Q: The target is an L,D-TPase catalytic domain-containing protein from Caldilineaceae.

Target sequence: MEKPPLPFSAPLVGPLIKRAPMSDIEKRTTAFLPTDEFLARLTPIEMPDEDRWIRVDLSEQVTIVYENGKAIRGFVISSGLPRTPTVTGEFRIRMKVRSQTMSGGSGASYYYLPNVQWVQYFYGEYAFHGTYWHSDFGRPKSRGCINMTNADAKWLFDWAGPVWDGKTTWFRSTPDNPGTLVIVHE

Starting binder: MFSFLESFEGDGPDTKAKQEFLMDYLEEMKFAPKFVKKVRTLLKENPGDNKALKEAVKMAKEERQ

A: All structures and effects on binding here are computed, not measured.

Q: Does mutating the binder's Asp14 to Glu make a better binder?

A: No, the two are predicted to be on par. This first-helix residue still rests against the target's Trp170, and the longer side chain adds a hydrogen bond to Thr169. Binder Ser3 loses hold of target Tyr111, perhaps offsetting that gain.

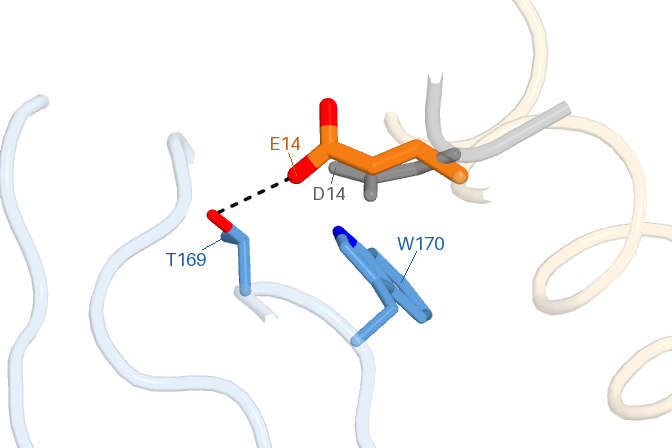
Asp14 to Glu beside Thr169 and Trp170, with the old side chain gray, the new one orange and target residues blue. Throughout, dashed lines are the polar contacts of just the one model drawn; the text counts only contacts that most of the models share.

Q: Would Glu6 to Ser leave binding unaffected?

A: Yes, predicted binding is essentially unchanged. In the binder's opening loop, Glu6 only grazes target Ser103 and Gly104, and serine still grazes Ser103, so there seems little to lose.

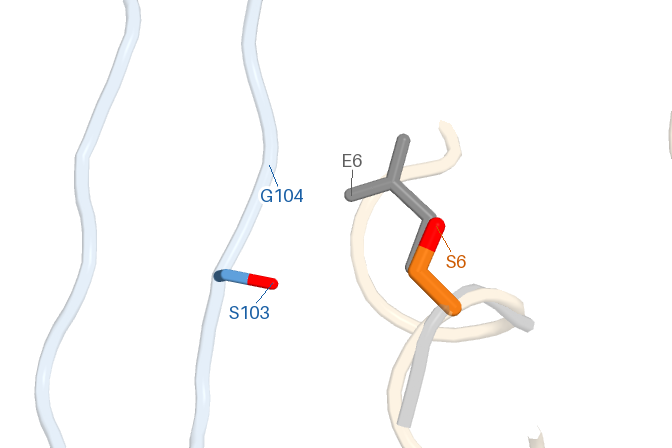
Glu6 to Ser near target Ser103 and Gly104.

Q: What is the combined effect of Glu6 to Lys, Asp14 to Val, Tyr25 to Asn and Glu28 to Lys?

A: Predicted affinity falls sharply, and no reliable pose emerges. In the baseline, the binder's first helix sets Tyr25 against target Gly124 and Glu28 in a salt bridge with Arg94. Lysine there could repel the arginine, though no single mutation can be blamed.

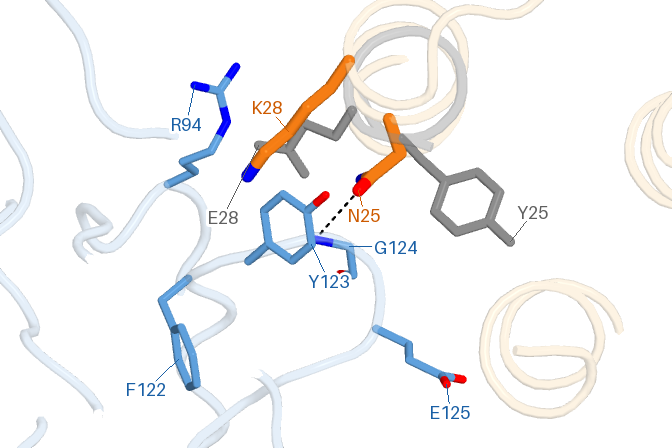
Glu28 to Lys and Tyr25 to Asn, with target Arg94, Tyr123 and Gly124.

Q: Do Asp14 to Leu, Ala17 to Asn, Lys18 to Ile and Asp24 to Asn together improve affinity?

A: No, modelled affinity drops steeply, and the binder's placement is uncertain. Asp14 and Lys18 ordinarily lie against target Trp170, with Ala17 nearby, while Asp24 pairs with Arg172. Disturbing the tryptophan's surroundings or removing that charge could each contribute.

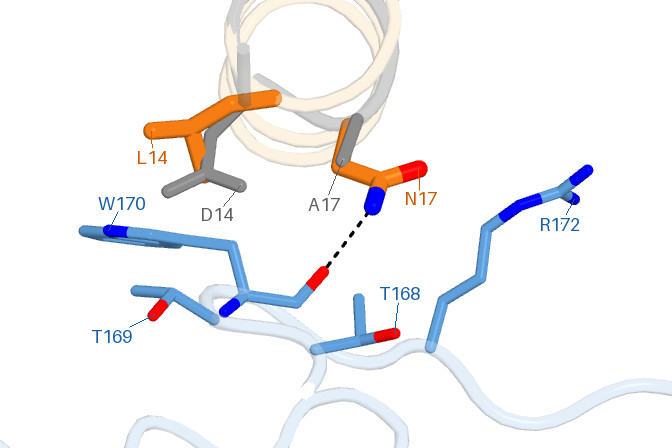
Asp14 to Leu and Ala17 to Asn around target Thr169, Trp170 and Arg172.

Q: Is Glu28 to Val worth synthesizing for tighter binding?

A: No, it is expected to bind worse, and has no dependable pose. Glu28 pairs with target Arg94 and hydrogen-bonds to the Gly124 backbone. Valine's side chain can do neither, which probably explains the decline.

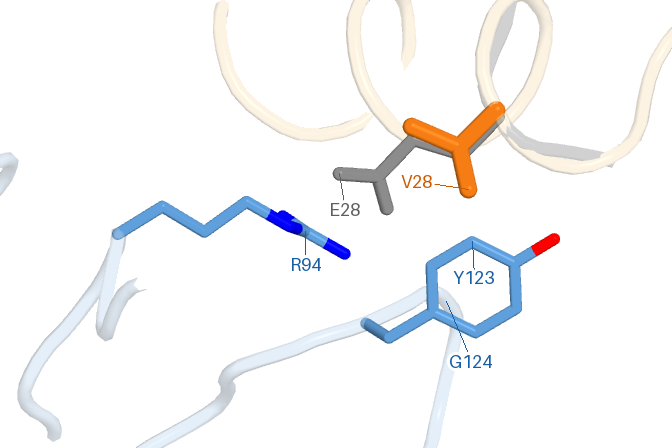
Glu28 to Val laid onto the earlier pose, beside target Arg94, Tyr123 and Gly124.

Q: Is the Glu28 to Asp variant a poorer binder than the baseline?

A: No, it is predicted to be far better, and becomes the baseline. Aspartate keeps the salt bridge to target Arg94 and the hydrogen bonds with Tyr123 and Gly124. It now also nestles against Gly124, while binder Asp24 meets Arg94. The shorter side chain plausibly lets the helix sit closer without sacrificing charge.

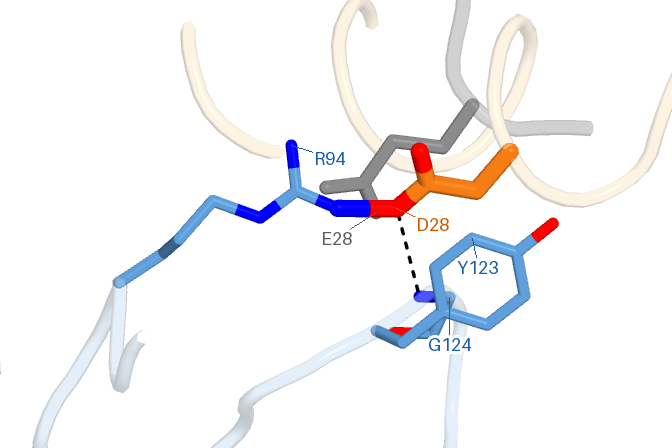
Glu28 to Asp among target Arg94, Tyr123 and Gly124.

Q: Does Asp14 to Glu with Phe21 to Met make a better binder?

A: No, the prediction is level with the baseline. Methionine, flexible and hydrophobic, covers target Met95 and Tyr121 as phenylalanine does, suggesting a ring is not essential. Glu14 trades a hydrogen bond to the target's Trp170 backbone for one to the Thr169 backbone.

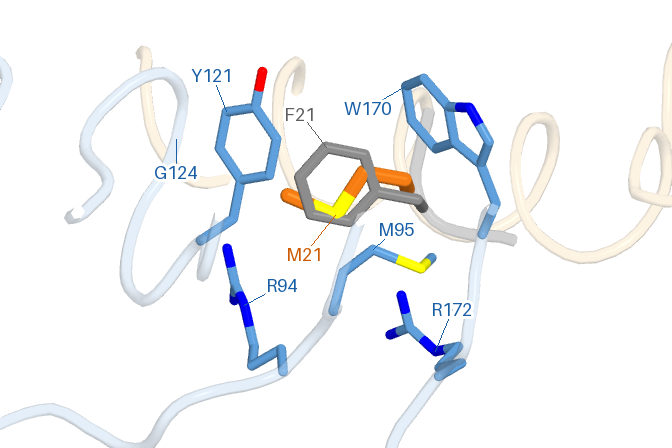
Phe21 to Met near target Met95 and Tyr121.

Q: Would Asp14 to Glu, Phe21 to Val, Asp28 to Glu and Lys30 to Gly leave binding unaffected?

A: No, predicted binding drops heavily, with no trustworthy pose. Restoring Glu28 undoes the earlier gain, and valine may be too short to reach target Met95 and Tyr121. Lys30, in a binder loop, only brushes target Tyr123 beforehand. Their separate effects are unresolved.

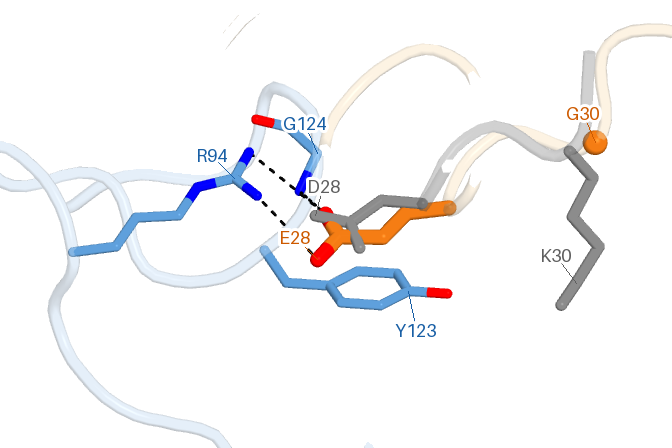
Asp28 to Glu and Lys30 to Gly, with target Arg94, Tyr123 and Gly124.

Q: How does Ser3 to Gly affect affinity?

A: It has no discernible effect in the prediction. Glycine gives up serine's packing against target Tyr111, but the backbone of binder Phe2 gains a hydrogen bond to that tyrosine, possibly compensating.

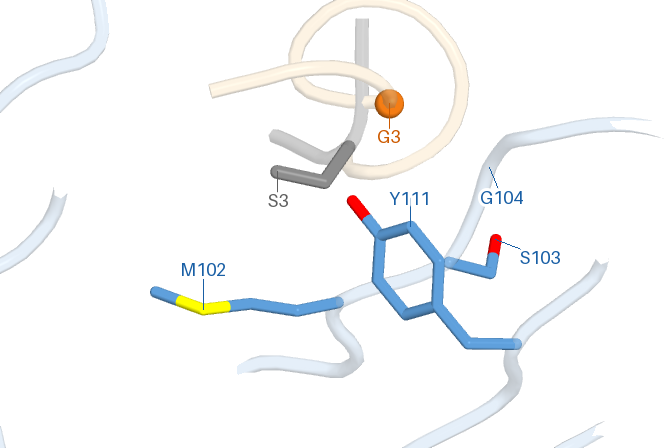
Ser3 to Gly near target Ser103, Gly104 and Tyr111.

Q: Do Ala17 to Ser and Arg64 to Leu improve affinity?

A: No, computed affinity drops. Ser17 gains a hydrogen bond to the target's Trp170 backbone, but leucine in the binder's third helix cannot keep Arg64's salt bridge to target Glu125. Binder Met29 also leaves target Gly124. The losses may outweigh the new bond.

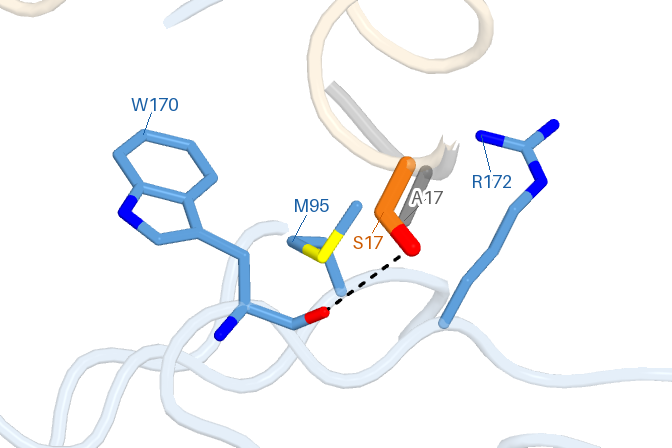
Ala17 to Ser beside target Met95, Trp170 and Arg172.

Q: Is Ser7 to His with Asp14 to Tyr worth making?

A: No, it is predicted to bind worse. Tyrosine lies against target Thr169 and Trp170 but loses aspartate's hydrogen bond to the Trp170 backbone. The binder's loop position 7 makes only glancing contact before and after. Either mutation could be responsible.

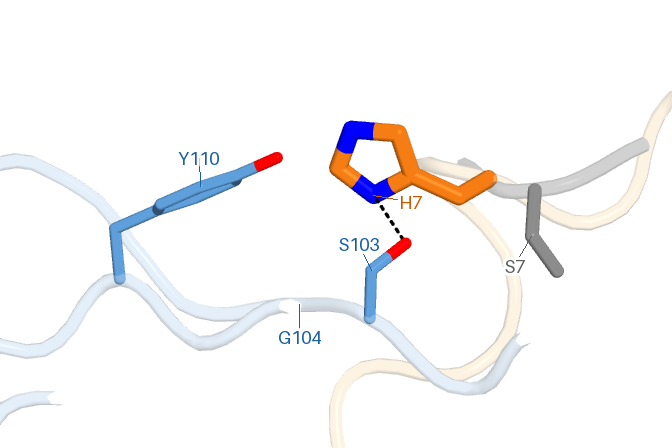
Ser7 to His near target Ser103 and Gly104, with the old binder laid onto the new pose.

Q: Do Phe21 to Thr and Asp28 to Leu give a poorer binder?

A: Yes, far poorer by prediction, with no convincing pose. Threonine offers less hydrophobic surface for target Met95 and Tyr121, and leucine has no charge for Arg94. The latter echoes Val28, although both mutations may matter.

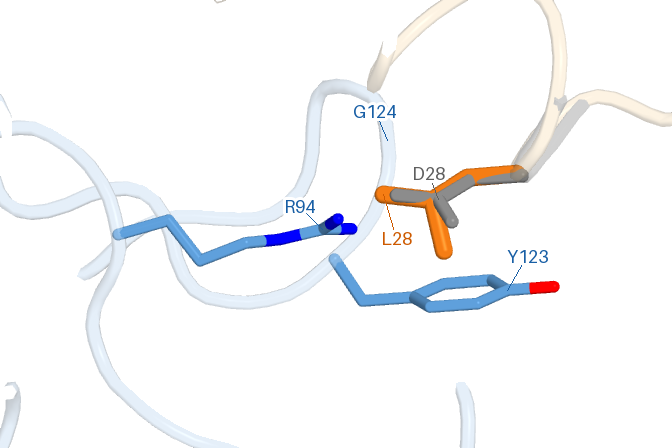
Asp28 to Leu laid onto the earlier pose, beside target Arg94, Tyr123 and Gly124.

Q: Do Met1 to Arg, Phe4 to His, Asp14 to Phe and Asp28 to Asn make a better binder?

A: No, the variant is predicted to be much worse, and its position is unresolved. Asparagine resembles Asp28 in shape but cannot form its salt bridge to target Arg94. Phe4's packing against target Tyr121 and Glu125 and Asp14's hydrogen bond are also at stake, so charge alone cannot be blamed.

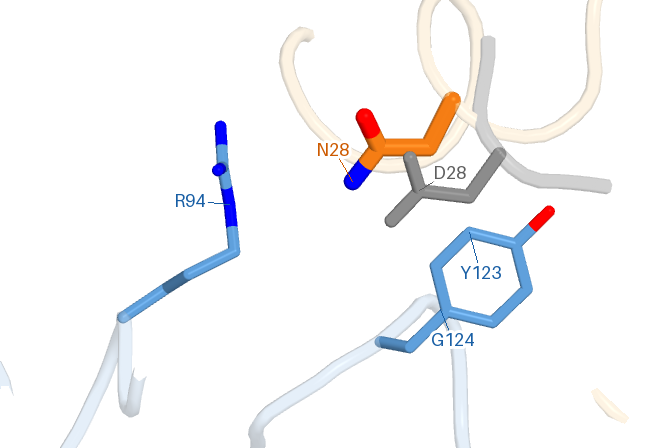
Asp28 to Asn with target Arg94, Tyr123 and Gly124.

Q: Would Met1 to Tyr and Ser7 to Pro leave binding unaffected?

A: Yes, essentially, as modelled. Where methionine hardly engages the target, tyrosine settles against its Met102, Tyr111, Leu113, Trp133 and Arg143. Pro7 makes no lasting contact, however, and binder Phe4 and Phe8 leave target Tyr121 and Trp170, respectively. The loop seems to exchange one grip for another.

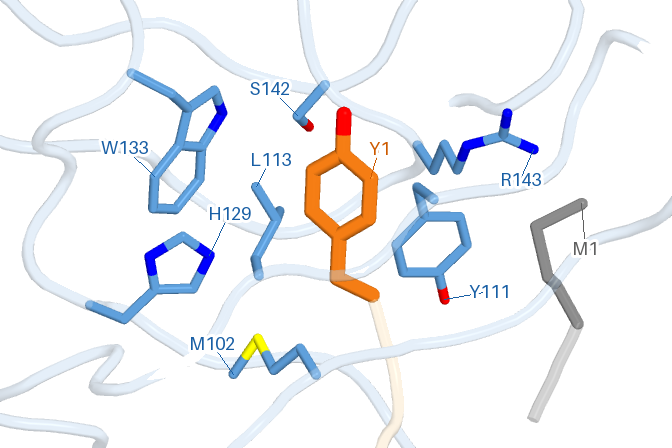
Met1 to Tyr among target Met102, Tyr111, Trp133 and Arg143, with the old binder laid onto the new pose.

Q: What do Ser3 to Ala and Asp14 to Glu do to affinity?

A: Predicted affinity increases, and both enter the baseline. Position 3 moves from target Tyr111 to Met102 and Ser103, where a small methyl group may fit well. Glu14 stays against target Trp170 without aspartate's hydrogen bond, and binder Ala17 and Phe21 join it as Phe8 withdraws. Glu14 made little difference earlier, hinting at alanine's role, but Ala3 is never tried alone.

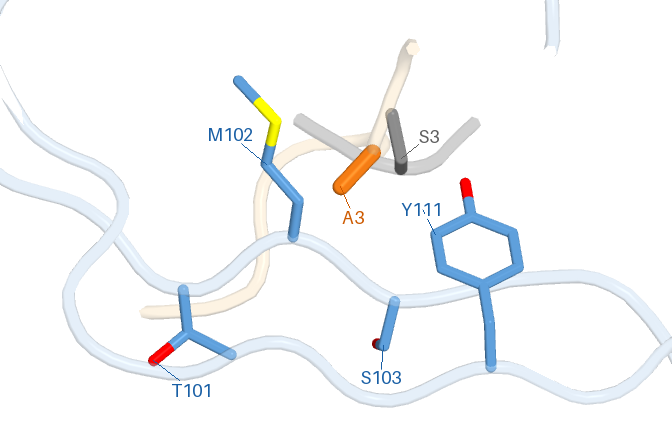
Ser3 to Ala near target Met102, Ser103 and Tyr111.

Q: Do Ala3 to Gly, Glu6 to Val, Pro13 to Glu and Phe35 to Leu improve affinity?

A: Yes, predicted affinity improves, and all are kept. Gly3 forms a backbone-to-backbone hydrogen bond with target Ser103, while Val6 swaps glutamate's hydrogen bond to Ser103 for packing against Thr101. Positions 13 and 35, in the binder's first and second helices, make no steady target contact before or after. A better-seated loop is plausible, but Gly3 alone was neutral earlier and no mutation can take the credit.

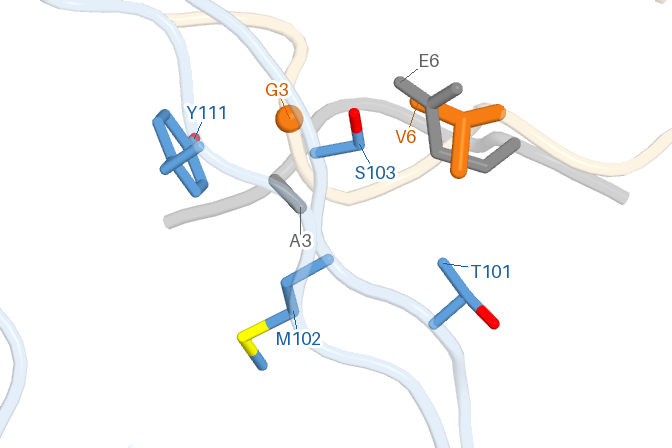
Ala3 to Gly and Glu6 to Val beside target Thr101, Met102 and Ser103.

Q: Which design is best overall?

A: This last one, predicted to bind far better than the start, with a confidently modelled interface.

Final binder: MFGFLVSFEGDGEETKAKQEFLMDYLEDMKFAPKLVKKVRTLLKENPGDNKALKEAVKMAKEERQ

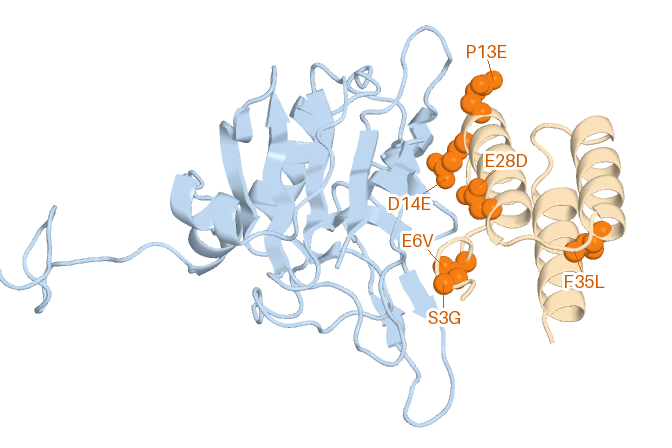
The final complex, target pale blue and binder pale orange, with side chains that differ from the start as orange spheres.

Q: What does this target want from a binder?

A: The predictions most clearly favor a short acid at binder position 28, pairing with target Arg94 beside Tyr123 and Gly124. Aspartate does far better than glutamate, and every variant lacking an acid there fares worse.

Along the same binder helix, Glu20 and Asp24 pair with target Arg172, Tyr25 and Met29 cover Gly124, and Glu14, Ala17 and Lys18 rest against Trp170. Position 14 accepts either acid. Position 21 appears to need a sizeable hydrophobic side chain, Phe or Met, against target Tyr121.

In the binder's opening loop, the predictions favor a small residue at position 3 beside target Ser103, accompanied by Phe4 against Tyr121, Leu5 against Trp170 and Val6 against Thr101.

Above all, they argue against removing the charge at position 28. Less certainly, since these mutations come only in combinations, they discourage Val or Thr at 21, hydrophobic or aromatic residues at 14, and the loss of Asp24 or Arg64.